The anti-sigma K factor RskA C-terminal domain-containing protein of Cereibacter changlensis poses a mixed chemical problem. The site on this target combines strands and loops in which small nonpolar side chains lie among hydroxyls, carboxylates and exposed backbone. A binder has to cover the nonpolar surface without stranding polar groups that would otherwise bond with water.

Target sequence: MAVEPRPAAPALTATLSATAEPLTFAASYDAATEELTVTHTAGPNPGADSSYELWVIVGAGAPASLGLIDAQTVTRNLPALTPGATLAVSREPLGGSPDGAPTEVLVSGVVTSS

Starting binder, a nanobody: QVQLQESGGGLVQPGGSLRLSCAASGRTISDYLASWFRQAPGKEREFVAVALAGTGTTFYADSVQGRFTVSRDDAKNTVYLQMNSLKPEDTAVYYCAIGKGFKKESKYDYWGQGTQVTVSS

Here is the predicted structure of the unmutated complex.
Amino acid sequence: MAVEPRPAAPALTATLSATAEPLTFAASYDAATEELTVTHTAGPNPGADSSYELWVIVGAGAPASLGLIDAQTVTRNLPALTPGATLAVSREPLGGSPDGAPTEVLVSGVVTSS
Amino acid sequence: QVQLQESGGGLVQPGGSLRLSCAASGRTISDYLASWFRQAPGKEREFVAVALAGTGTTFYADSVQGRFTVSRDDAKNTVYLQMNSLKPEDTAVYYCAIGKGFKKESKYDYWGQGTQVTVSS
Repeated sequence: MAVEPRPAAPALTATLSATAEPLTFAASYDAATEELTVTHTAGPNPGADSSYELWVIVGAGAPASLGLIDAQTVTRNLPALTPGATLAVSREPLGGSPDGAPTEVLVSGVVTSS
Repeated sequence: QVQLQESGGGLVQPGGSLRLSCAASGRTISDYLASWFRQAPGKEREFVAVALAGTGTTFYADSVQGRFTVSRDDAKNTVYLQMNSLKPEDTAVYYCAIGKGFKKESKYDYWGQGTQVTVSS
């Protein structure tokens, strides 16, 4: 009977929230698949004329879009995410940011090792 | 009703430093982005720096990167701008703002009255 190593839990997580804002998202990152999963865990959906957009910020870099959050759970391929990056969700015009930068940043969270 | 009051402006020689403060009252700023904008004579107001709510992650205009540092002390309901290596081009009225607008001034909800910074020999 060989001793089987336990599978590692997802290596990285973030909670995107604000103190007075009910809106919350939970993020988990699987380094083996390089997939980031983001779940809308609390708070309202965007209004009919707006969208939520997901952003990653690494170091001093500009926010990079990871696309819209248009379902309760979305999955994105994101190579090489590391602890210390910031994830953020913005409110955008319907269809997303018109200029490649967040319009209204609602919540953010720091990616940490779990 | 939110009020923002900037302080710390003044006259300084090139290469000098100033630290601006922005005291907020009437509302806790912890859920808002905190930013600085500036307006030089004859120019449109421009983004200088922003600190995100919660994380405190900071972003700067290219013209001030490496010289200015924005910070926030949510317990004191106050935003700061440390300005080092000042140049005559930094001469402007500096405005504190809170909101959700990242770099877009039209998306900031509350604005201070401004404080003058003059960099001149």

All structures and binding effects here come from computation, not measurement. Numbering is sequential along each chain and follows no antibody scheme. Each candidate mutates the parent, the best binder so far, within its binding loops, CDR1 to CDR3.

## Candidate 1

Mutating threonine 55 to lysine impairs predicted binding. In CDR2, Thr55 rests against target Thr86, Ser108, Gly109 and Val110, whereas the variant cannot be placed reliably. A long, charged side chain probably fits poorly on this uncharged strand surface.

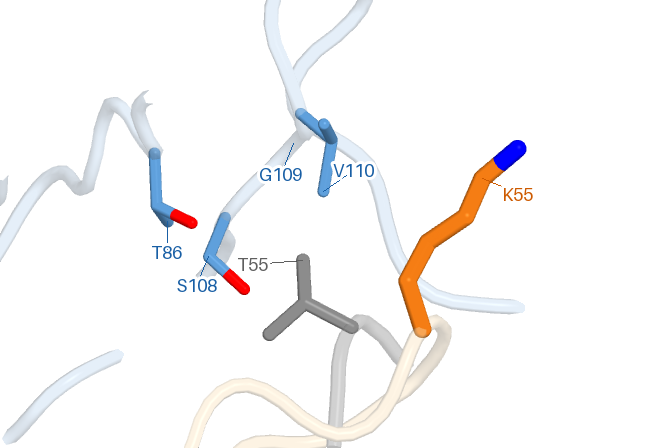
Threonine 55 to lysine, with the old side chain gray, the new one orange, and target Thr86, Ser108, Gly109 and Val110 blue. Each close-up shows one of several predicted models, with close polar atoms joined by dashes; the description keeps to bonds found in a majority of the models.

## Candidate 2

The threonine 58 to proline variant is modelled as a far stronger binder and becomes the parent. Thr58 has no consistent partner, but Pro58 lies against target Ala60. Binder Thr57 gains packing with target Thr86, and binder Phe59 trades target Ile57 for Gly61 and Ala62. Proline's ring may both supply nonpolar contact and hold CDR2 in a suitable shape.

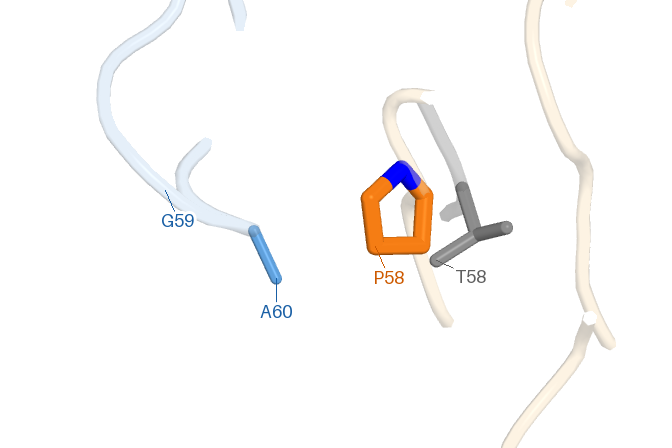
Threonine 58 to proline, beside target Gly59 and Ala60.

## Candidate 3

With leucine 52 to threonine, phenylalanine 59 to valine and glycine 101 to aspartate introduced, predicted affinity falls sharply. In the parent, Phe59 covers target Gly61, Ala62 and Pro63, while Leu52 and Gly101 only graze the target. Losing the aromatic ring is a plausible cause, but the variant's pose is uncertain and no mutation is isolated.

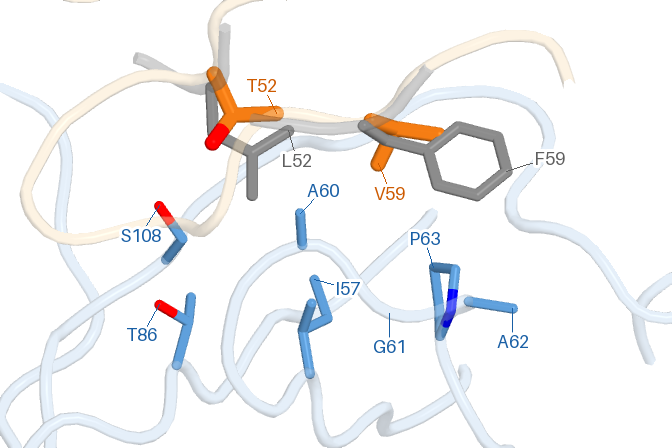
Phenylalanine 59 to valine and leucine 52 to threonine, overlaid on the parent's pose near target Ile57, Pro63 and Thr86.

## Candidate 4

Computed binding deteriorates greatly after mutating phenylalanine 102 to methionine. The CDR3 ring sits against target Pro63, Pro102 and Val105, and no dependable complex emerges with methionine. Aromatic faces stack well on proline, which a flexible chain may fail to reproduce despite being nonpolar.

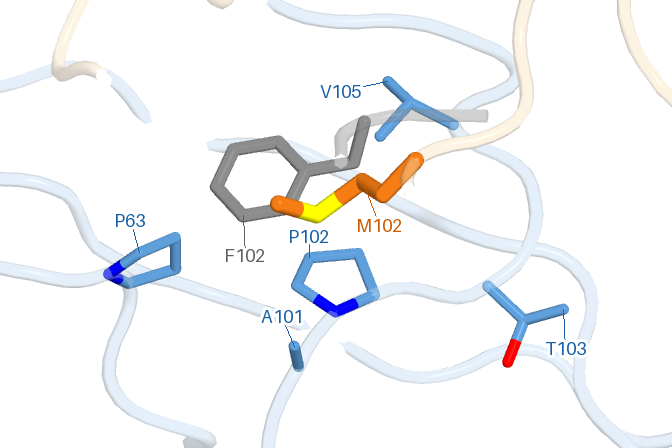
Phenylalanine 102 to methionine, beside target Pro63, Pro102 and Val105.

## Candidate 5

When lysine 100 to threonine is modelled, the complex is destabilized. Thr100 keeps the backbone hydrogen bond to target Val105 and the packing against target Glu104, and even adds a hydrogen bond to that glutamate. These contacts do not explain the decline, though removing positive charge near an acidic surface may contribute.

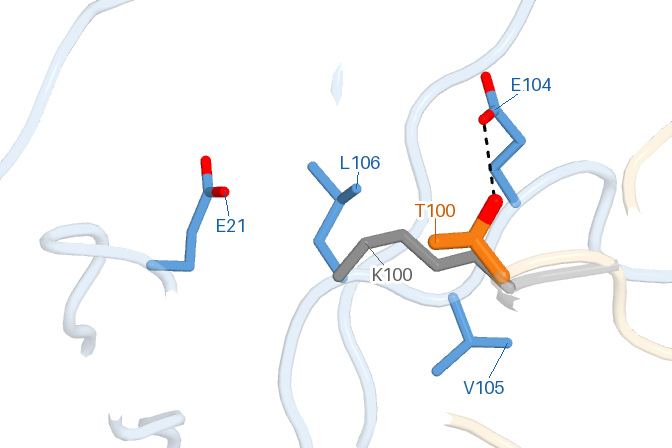
Lysine 100 to threonine, beside target Glu21, Glu104 and Val105.

## Candidate 6

Aspartate 31 to asparagine makes predicted binding much worse than the parent's. Asp31, in CDR1, lies along target Ala18 to Ala20 and hydrogen-bonds to target Thr19 and the loop's backbone. Asparagine yields no trustworthy pose. Because the two are similar in size, the carboxylate's charge or acceptor oxygens probably matter.

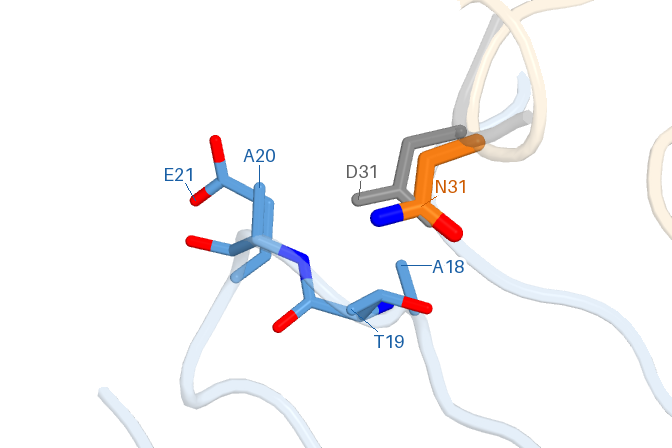
Aspartate 31 to asparagine, overlaid on the parent's pose near target Ala18, Thr19 and Ala20.

## Candidate 7

Combining proline 58 to leucine, lysine 100 to threonine and phenylalanine 102 to isoleucine severely impairs modelled binding. The parent's residues meet target Ala60, Glu104 and the proline patch respectively, but the variant's contacts are unresolved. Thr100 is already unfavorable alone, and losing both rings may compound the cost.

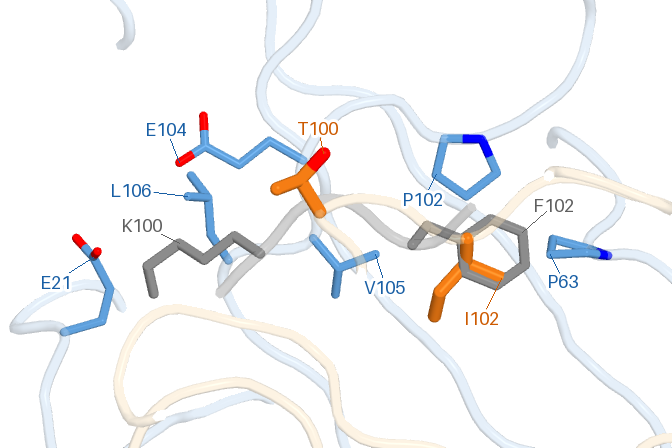
Phenylalanine 102 to isoleucine and lysine 100 to threonine, beside target Pro63, Pro102, Glu104 and Val105.

## Candidate 8

The glycine 54 to valine variant is predicted to bind more strongly and becomes the parent. Gly54 makes no lasting contact, whereas Val54 brushes target Ser17, Ala18 and Ser108. Binder Thr55 also gains packing against target Thr86. Valine may fill spare room and settle CDR2, although such light contacts are only a partial explanation.

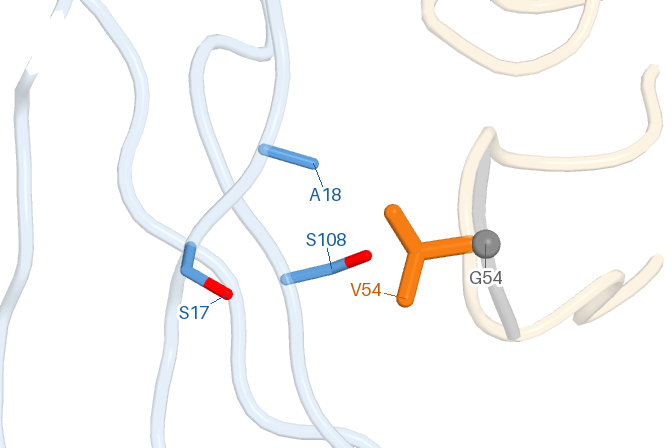
Glycine 54 to valine, beside target Ser17, Ala18 and Ser108.

## Candidate 9

With proline 58 to phenylalanine, glycine 101 to threonine and phenylalanine 102 to arginine introduced, expected affinity drops steeply. No reliable arrangement replaces the packing of Pro58 on target Ala60 and of Phe102 on the target's prolines. Charge on that nonpolar patch is one likely cost, but it cannot be separated from the other changes.

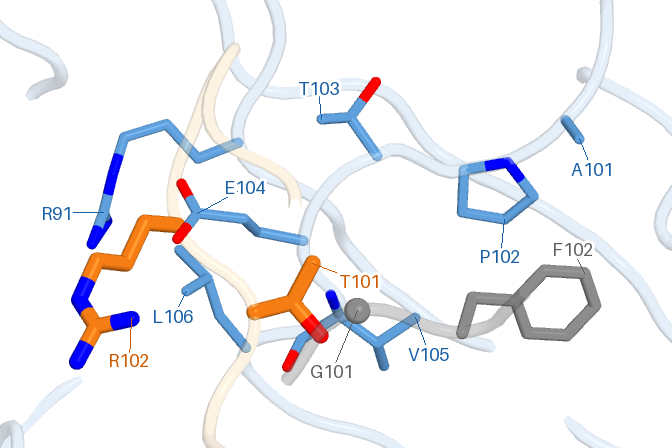
Glycine 101 to threonine and phenylalanine 102 to arginine, overlaid on the parent's pose near target Pro102, Thr103 and Val105.

## Candidate 10

Predicted binding deteriorates after mutating lysine 104 to threonine. Lys104, in CDR3, forms a salt bridge with target Asp99 and a hydrogen bond with target Thr103. The short, neutral threonine holds no contact, suggesting that these polar links support the complex.

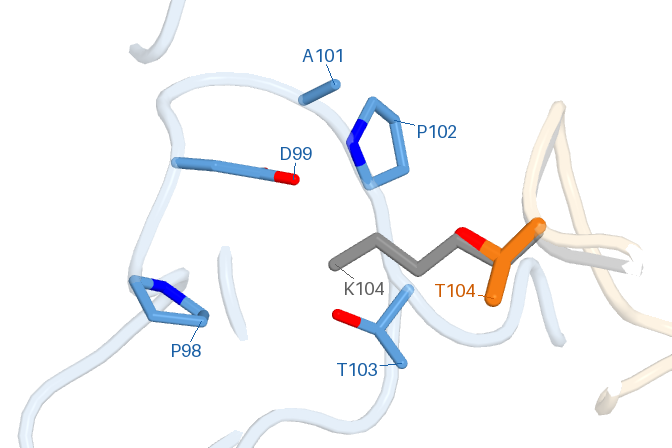
Lysine 104 to threonine, beside target Asp99 and Thr103.

## Candidate 11

When proline 58 to isoleucine is modelled, the complex is strongly destabilized. Ile58 fails to keep the contact with target Ala60, and the binder's framework residue Tyr60 loses it too. Proline's contribution therefore seems to depend on geometry more than on nonpolar character.

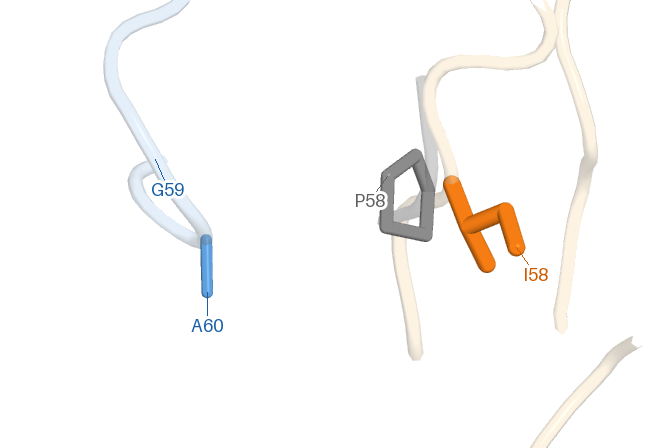
Proline 58 to isoleucine, beside target Gly59 and Ala60.

## Candidate 12

Leucine 33 to aspartate, threonine 55 to tyrosine and phenylalanine 102 to threonine together leave computed binding far below the parent's. Leu33 and Phe102 both touch target Val105, and Thr55 fits against the target's strands. The variant has no credible pose; charge beside valine, crowding at position 55 and loss of the phenyl ring could each contribute.

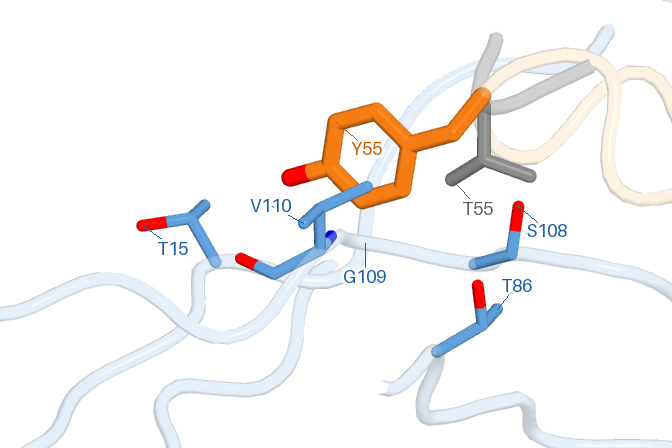
Threonine 55 to tyrosine, overlaid on the parent's pose near target Thr86, Ser108 and Val110.

## Candidate 13

Mutating phenylalanine 102 to lysine greatly impairs predicted binding. The ring contacts target Pro63, Ala101, Pro102 and Val105, while the lysine variant cannot be positioned with confidence. Together with the methionine result, this suggests a need for a broad, flat, nonpolar side chain.

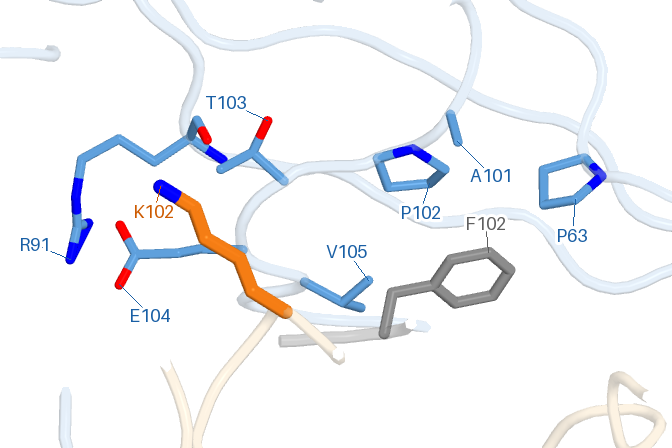
Phenylalanine 102 to lysine, overlaid on the parent's pose near target Pro63, Pro102 and Val105.

## Candidate 14

The variant with aspartate 31 to glutamate, threonine 57 to alanine and proline 58 to alanine is modelled as a much weaker binder. Glu31 adds a hydrogen bond to target Thr19, but Ala57 loses the one to target Thr86, which instead bonds to binder Thr55. Ala58 only skims target Ala60, and binder Thr55, Phe59 and Tyr60 each lose some packing. A looser CDR2 probably outweighs the gains.

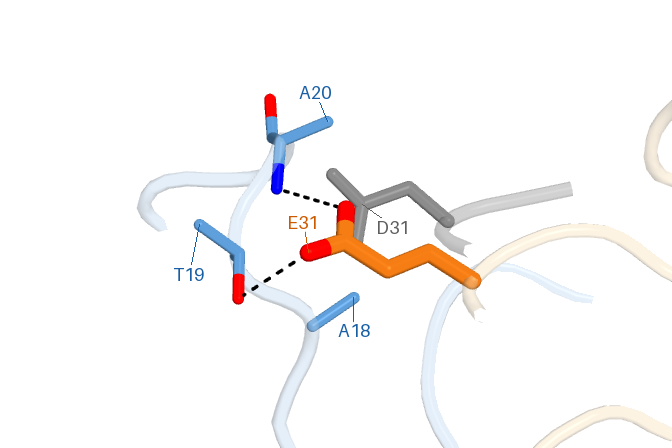
Aspartate 31 to glutamate, beside target Ala18, Thr19 and Ala20.

## Candidate 15

With leucine 33 to asparagine, lysine 103 to arginine and lysine 104 to threonine introduced, predicted affinity rises, and all three are carried forward. Asn33 replaces packing on target Val105 with a hydrogen bond to its backbone. Lys103 scarcely reaches target Ala101, whereas Arg103 rests on it and takes over the salt bridge to target Asp99 from Lys104. That handover may explain why Thr104, unfavorable alone, is tolerated, though neither accompanying mutation is tested separately.

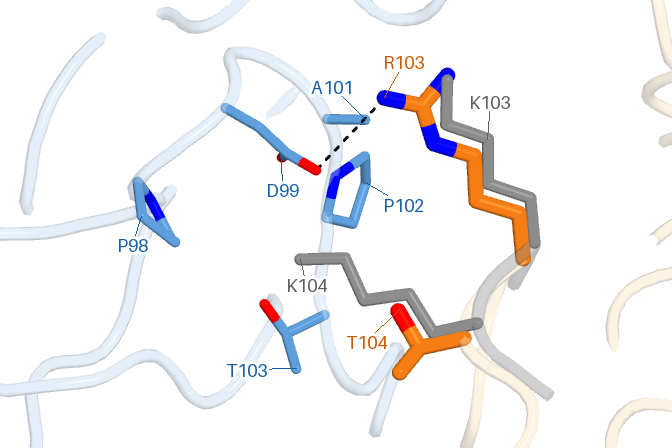
Lysine 104 to threonine and lysine 103 to arginine, beside target Asp99, Ala101 and Thr103.

## Candidate 16

Computed binding deteriorates after mutating proline 58 to alanine, lysine 100 to tyrosine and threonine 104 to leucine. Tyr100 keeps the backbone bond to target Val105 but loses lysine's hydrogen bond to the backbone of target Leu106. Binder Ala58 and Tyr60 lose contact with target Ala60, while Leu104 stays peripheral. Either loss could account for the decline.

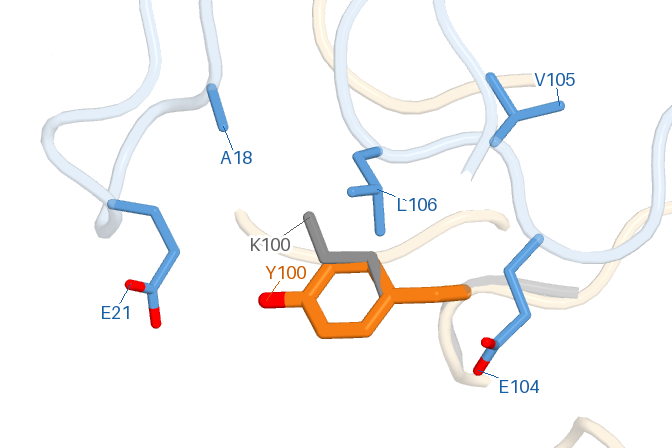
Lysine 100 to tyrosine, beside target Glu104, Val105 and Leu106.

## What the predictions favor

The best design is candidate 15, which carries Asn33, Val54, Pro58, Arg103 and Thr104. It has a confidently modelled interface and is predicted to bind far better than the starting nanobody.

Final sequence: QVQLQESGGGLVQPGGSLRLSCAASGRTISDYNASWFRQAPGKEREFVAVALAVTGTPFYADSVQGRFTVSRDDAKNTVYLQMNSLKPEDTAVYYCAIGKGFRTESKYDYWGQGTQVTVSS

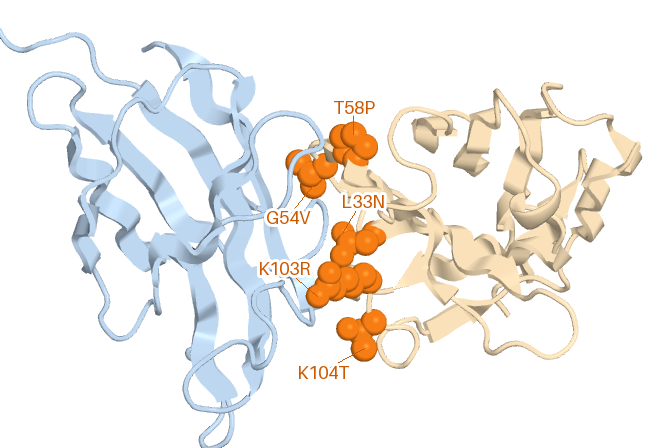
The final complex, with the target pale blue, the binder pale orange and side chains that differ from the start as orange spheres.

The predictions favor closely fitted nonpolar contacts: phenylalanine at binder position 102 against target Pro63, Pro102 and Val105, and proline at 58 against target Ala60. The preferred CDR2 also has valine at 54, compact threonines at 55 and 57 beside target Thr86, and an aromatic ring at 59, although positions 57 and 59 are never tested alone.

Among polar contacts, they favor aspartate at 31 for the target's Thr19 loop, lysine at 100 along the target's Val105 strand, and a positive side chain at 103 or 104 that reaches target Asp99. Asparagine at 33 offers a backbone hydrogen bond, with support only in combination. The changes to avoid are lysine at 55, neutralizing position 31 or 100, replacing the ring at 58 or 102, and leaving target Asp99 without a partner.